A phenylalanine at the very end of the chain marks one edge of this site on TusB, a sulfurtransferase complex subunit from Candidatus Methylospira mobilis. The binder is a nanobody, numbered sequentially rather than by an antibody scheme. All structures and binding effects here are predictions, not laboratory results.

Target sequence: MSTLHLLSQPQALEACLSRAEEGDVVLILGAGALVCRHPEKCATRINLQWRVMRDALEMHGITEARLPHSLQCIDYAAFVDLAAAASRCLSWF

Starting nanobody: QVQLQESGGGLVQPGGSLRLSCAASGSTFNIVLVGWYRQPPGKQREWVATILINGRKLYADSVKGRFAISRDNAKNTVYLQMNDLKPEDTAVYYCNAISPWSDSWGQGTQVTVSS

Modelled complex:
């Protein structure tokens, strides 16, 4: 079982990565989508599973097609599934 | 936008109980989960418990068996029942609501466990 990290602000990325462990999921939502303008920072932890809410990308004008393959765009239903499968859900702000 | 208001904090003796409330208003229909967090004096905010939209409940090890999270959908309110309180449970308690578009935080409610 793994931790679901909820990244809602770009400035919380470093704190999130300091606690994230191999196999954990980082879900980017809200203003956290600004991290996707500089996606090379997401490559720091190659053993993490990266997800971003489609609604967050749209809100911040970020084109899904320009994201790296490792950063998977998801919808509400997938978010619910991730949360249901996680052993912990931690919010980073 | 979702607005959150915590209530129910106070001063209680060790072994006592409190029930915290997190009342949500605004655009609440897409909330996926509500979490309780706490910030002890001089420490970083730490996770306590989460309730998911499907009703699944998750707890930090330090509170399992003592705290219970629940939800009243008719009132758009999430509760944290805190039993067998200890001095180390002293903190400002915050609720956090997560939707696809945003996260929202309340202003916090103080819980003090002292003899």

## Position 103

Problem: What happens when D103A removes a carboxylate from the binder's CDR3 loop?

Solution: Predicted affinity falls. Asp103 hydrogen-bonds to the target's Ser8, which alanine's methyl group cannot do. The variant cannot be placed reliably, so blaming that bond is an inference.

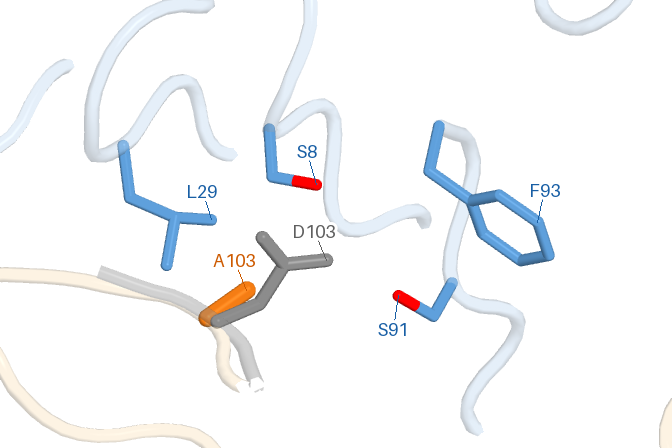
D103A near the target's Ser8, with the old side chain gray, the new one orange and target residues blue. These views use one predicted model apiece and draw its polar contacts as dashes; the discussion ignores those that don't recur across predictions.

## Position 53

Problem: How does I53A, in CDR2, fare?

Solution: It is predicted to be deleterious. Ile53 rests against the target's Val80, a hydrophobic contact that alanine is probably too short to keep, though the variant's placement is uncertain.

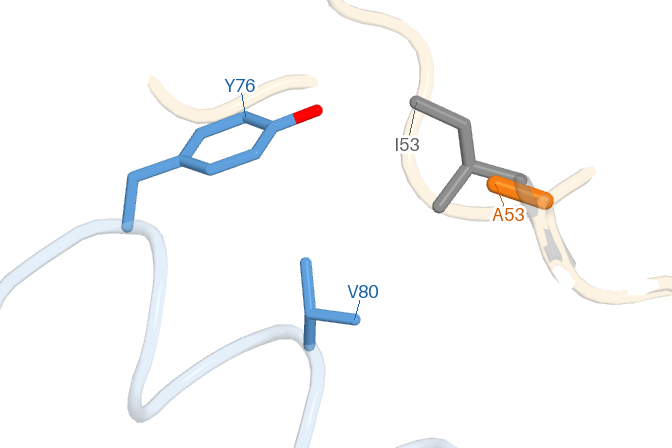
I53A beside the target's Tyr76 and Val80.

## Position 58

Problem: What does an aromatic ring do in CDR2, with L58F?

Solution: Computed binding goes down sharply. Leu58 only grazes the target's Ala86, Ser87 and Cys89. A rigid ring may fit poorly here, but there is no trustworthy pose to check.

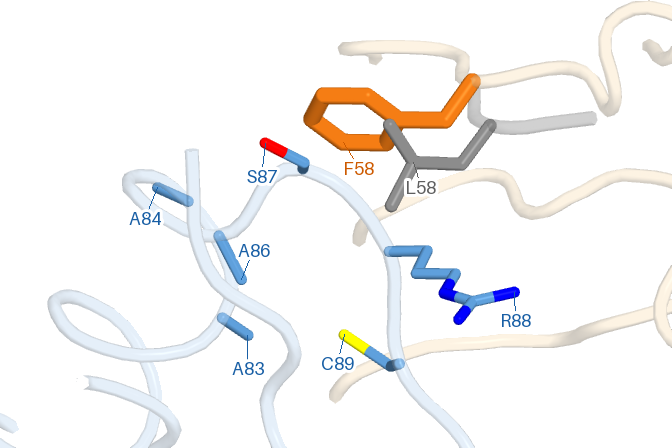
L58F with the target's Ala83, Ala84 and Ala86 through Cys89.

## An amide at 58

Problem: What about a polar side chain in the same place, L58Q?

Solution: Predicted affinity rises. Where leucine hardly made contact, glutamine hydrogen-bonds to the target's backbone at Ala86 and Cys89 and lies against Ser87 and Arg88. Its amide seems to satisfy backbone groups that a hydrocarbon cannot. L58Q is carried forward.

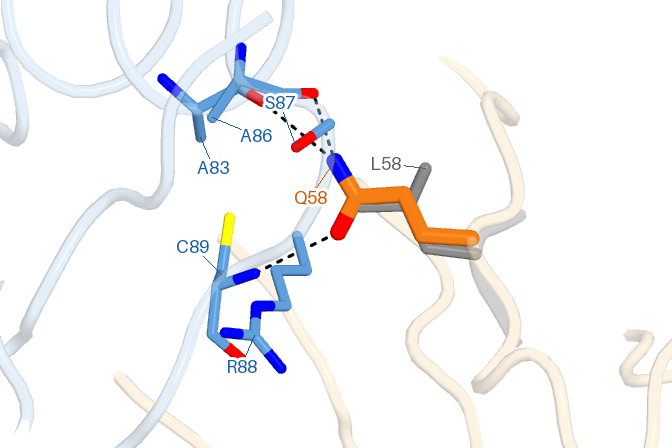
L58Q with the target's Ala83 and Ala86 through Cys89.

## Position 52

Problem: Does moving a branch point in CDR2 matter, as in L52I?

Solution: The variant comes out ahead in the prediction. Both isomers sit against the target's Ala83, so the contacts do not explain the gain. L52I joins L58Q in the best design so far.

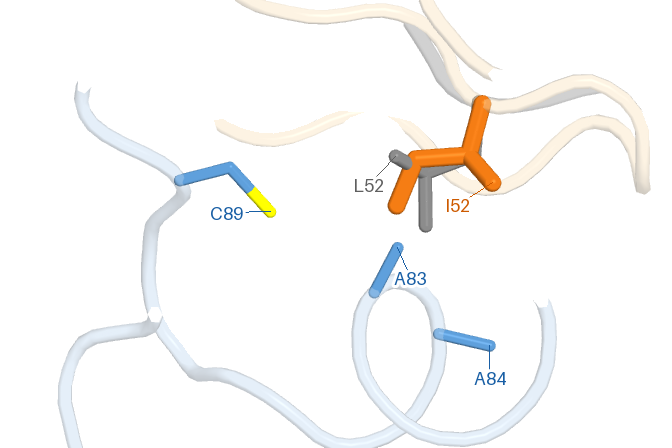
L52I near the target's Ala83, Ala84 and Cys89.

## Isoleucine at 58

Problem: How does Q58I compare with the best design so far?

Solution: It is strongly disfavored by the calculation. Isoleucine still touches the target's Arg88 but loses glutamine's hydrogen bonds to the backbone of Ala83, Ala86 and Cys89. Alongside leucine and phenylalanine, this suggests that the spot rewards hydrogen bonding over hydrophobic bulk.

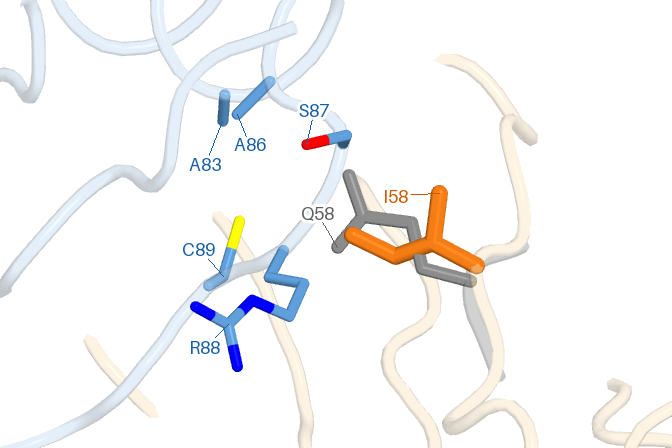
Q58I with the target's Ala83 and Ala86 through Cys89.

## Position 33

Problem: What follows from L33T, a smaller, more polar residue in CDR1?

Solution: Computed binding goes down. Leu33 nestles against the target's Leu6 and Cys89, whereas threonine only brushes Leu6 and Ala83. Looser hydrophobic packing is a plausible cause, despite new contacts made by CDR3.

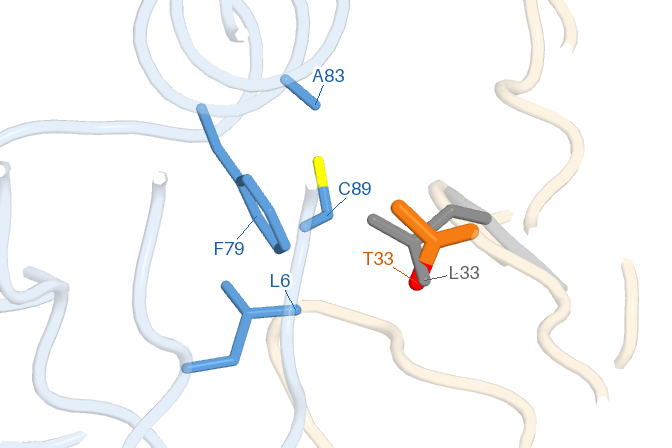
L33T among the target's Leu6, Phe79, Ala83 and Cys89.

## Position 96

Problem: What is the effect of N96S, at the base of CDR3?

Solution: The replacement is predicted to be deleterious. Asn96 hydrogen-bonds to the target's Ser91, and the shorter serine apparently cannot reach far enough to do so. The binder's Trp101 also loses its hydrogen bond to the target's Asp55.

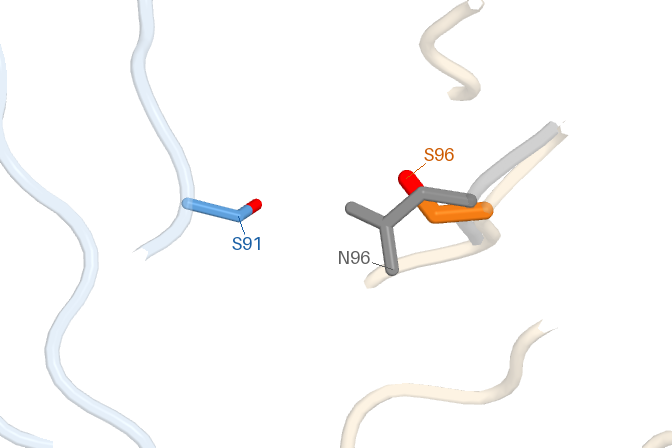
N96S opposite the target's Ser91.

## Position 100

Problem: How does CDR3 respond to P100L?

Solution: The variant comes out behind in the prediction. Pro100 lies against the target's Met53 and Tyr76. Leucine keeps Tyr76 but trades Met53 for the charged Asp55, which loses its hydrogen bond to the binder's Trp101. Proline's ring may also help shape the loop.

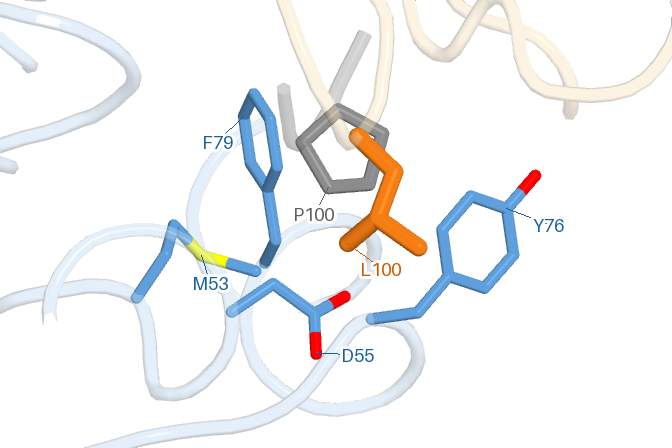
P100L with the target's Met53, Asp55, Tyr76 and Phe79.

## Position 50

Problem: What if T50V swaps a hydroxyl for a methyl in CDR2?

Solution: Predicted affinity falls. Either residue makes only glancing contact with the target's Cys89, and the binder's Trp47 even gains a hydrogen bond to that residue's backbone. The contacts leave this result unexplained.

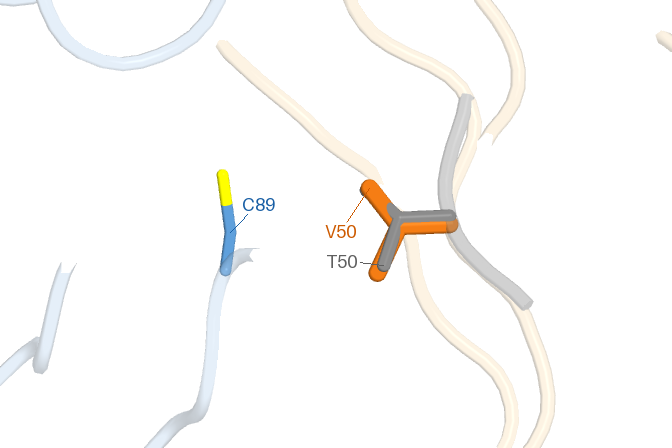
T50V beside the target's Cys89.

## Isoleucine at 33

Problem: How does the isomer swap L33I fare?

Solution: The calculation disfavors it. Isoleucine keeps the target's Leu6 and Cys89 and adds Phe79 and Ala83, while the binder's Trp101 loses its hydrogen bond to Asp55. More contact need not mean a better fit. Threonine and isoleucine both branch next to the backbone, a shape that may suit this position poorly.

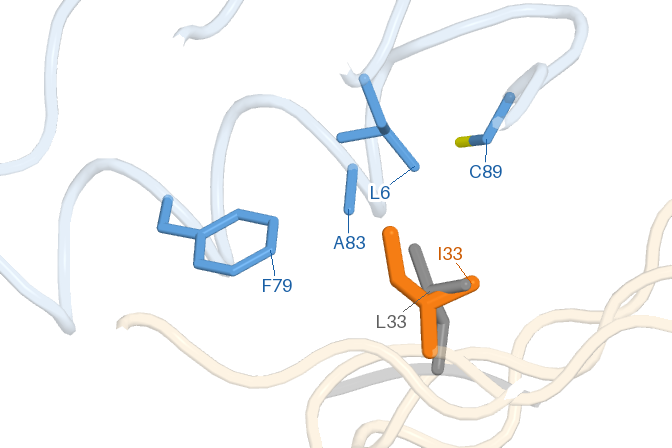
L33I among the target's Leu6, Phe79, Ala83 and Cys89.

## Tyrosine at 100

Problem: What does a large aromatic residue bring, with P100Y?

Solution: Predicted affinity falls steeply. Tyrosine retains the target's Met53 and Tyr76, reaches Asp75 and hydrogen-bonds to Asp55. Elsewhere, however, the binder's Tyr37 loses its hydrogen bond to the target's Ser91, and Trp101 comes away from Met59. The ring may gain its contacts by displacing the rest of the interface.

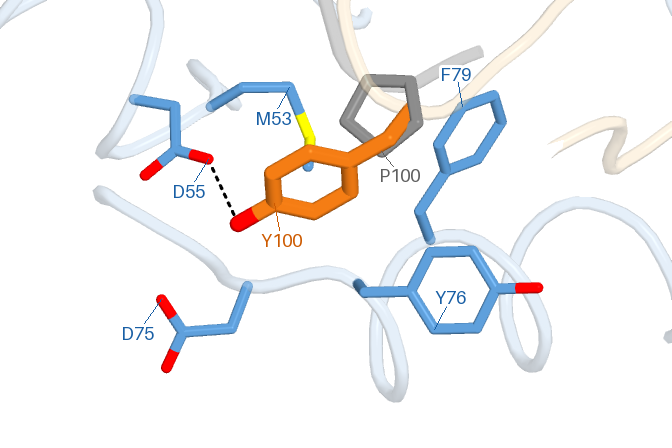
P100Y with the target's Met53, Asp55, Asp75, Tyr76 and Phe79.

## Leucine at 53

Problem: What changes with I53L, which preserves size and hydrophobicity?

Solution: Computed binding goes down. Leucine leans on the target's Tyr76 instead of Val80, and the hydrogen bond from the binder's Trp101 to Asp55 disappears. Together with the alanine result, this suggests that isoleucine's fit against Val80 matters.

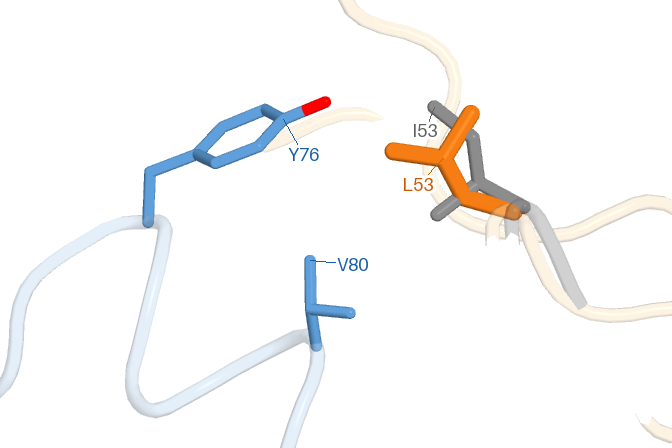
I53L beside the target's Tyr76 and Val80.

## Positions 56 and 98

Problem: How do R56K in CDR2 and I98V in CDR3 do together?

Solution: The pair is predicted to be beneficial, and both are kept. Lys56 stays against the target's Ala84 but lacks arginine's hydrogen bonds to the Ala84 and Ala86 backbone. Val98 keeps isoleucine's contacts with the target's Leu6 and Phe79 and adds Leu29, perhaps settling better into this hydrophobic patch. Neither replacement can be credited alone.

The binder's Asp103 packs less closely against Ser8, and Trp101 again loses its hydrogen bond to Asp55. That bond is therefore a doubtful explanation for the earlier setbacks.

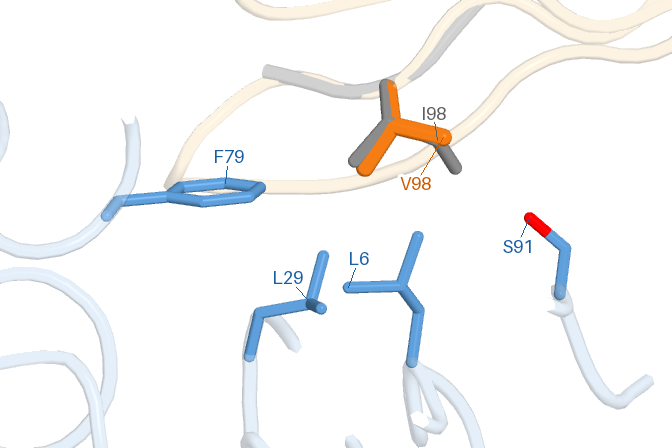
I98V among the target's Leu6, Leu29, Phe79 and Ser91.

## Positions 100 and 103

Problem: What is the combined effect of P100A and D103R in CDR3?

Solution: The variant comes out far behind in the prediction. In the best design so far, Pro100 fits against the target's Met53, Asp55 and Tyr76 and forms a backbone hydrogen bond with Gly30. Alanine lacks that bond and only skims the surface. Arg103 keeps aspartate's hydrogen bond to the target's Ser8 and packs against Ser8 and Phe93, while the binder's Val98 loses Leu29. A loosened loop is plausible, but the two effects cannot be separated.

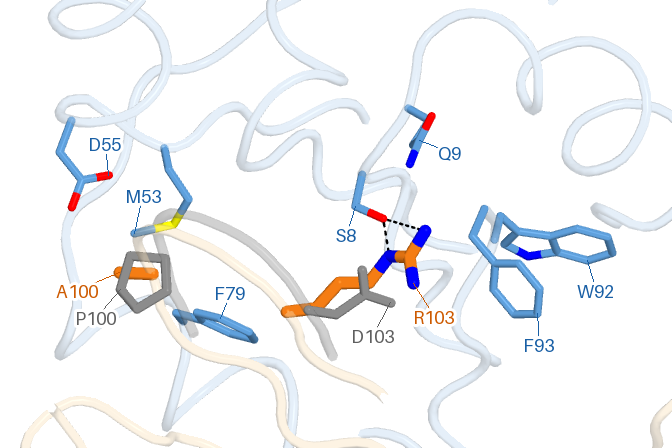
P100A and D103R with target residues including Ser8, Met53, Asp55 and Phe93.

## Position 102

Problem: What does an added negative charge in CDR3 do, with S102D?

Solution: It is predicted to be neutral and is not kept. Serine and aspartate alike scarcely meet the target's Leu29 and Gly30, which may be why the charge matters little. The binder's Tyr37 gains some packing against the target's Ser91.

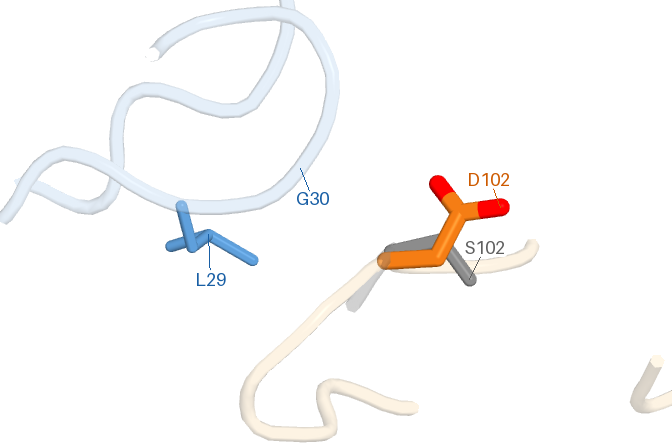
S102D near the target's Leu29 and Gly30.

## What the target wants

The best design overall carries L52I, R56K, L58Q and I98V. It comes out far ahead of the start in the prediction, with a confidently modelled interface.

Final nanobody: QVQLQESGGGLVQPGGSLRLSCAASGSTFNIVLVGWYRQPPGKQREWVATIIINGKKQYADSVKGRFAISRDNAKNTVYLQMNDLKPEDTAVYYCNAVSPWSDSWGQGTQVTVSS

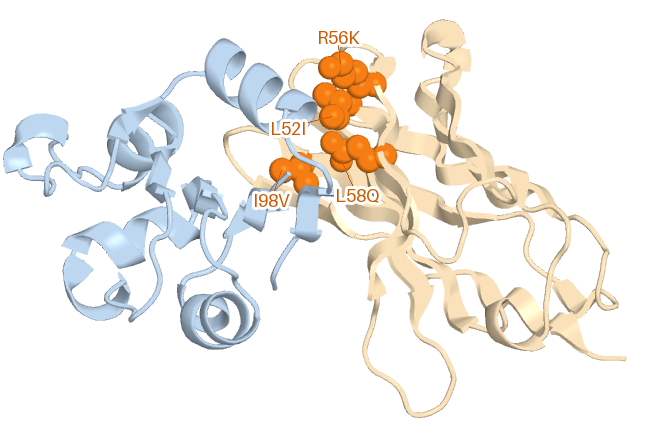
The final complex, with the target pale blue, the binder pale orange and the replaced side chains as orange spheres.

The predictions favor closely fitted hydrophobic residues: binder Leu33 against the target's Leu6 and Cys89, Ile52 against Ala83, Ile53 against Val80, and Pro100 against Met53 and Tyr76. Val98, over Leu6, Leu29 and Phe79, is supported only in combination with Lys56. The binder's Val32, Tyr37, Arg45, Trp47, Trp101 and Trp105 also line the interface but were never varied.

Where the target offers backbone groups or serine hydroxyls, the calculation favors polar partners: binder Gln58 for the backbone around Ala86, Asn96 for Ser91 and Asp103 for Ser8. It argues against hydrophobic residues at 58, replacing Pro100 or Thr50, and shortening the side chains at 33, 53, 96 or 103. Even an isomer swap deserves caution, since isoleucine is favored over leucine at 52 and 53 but disfavored at 33.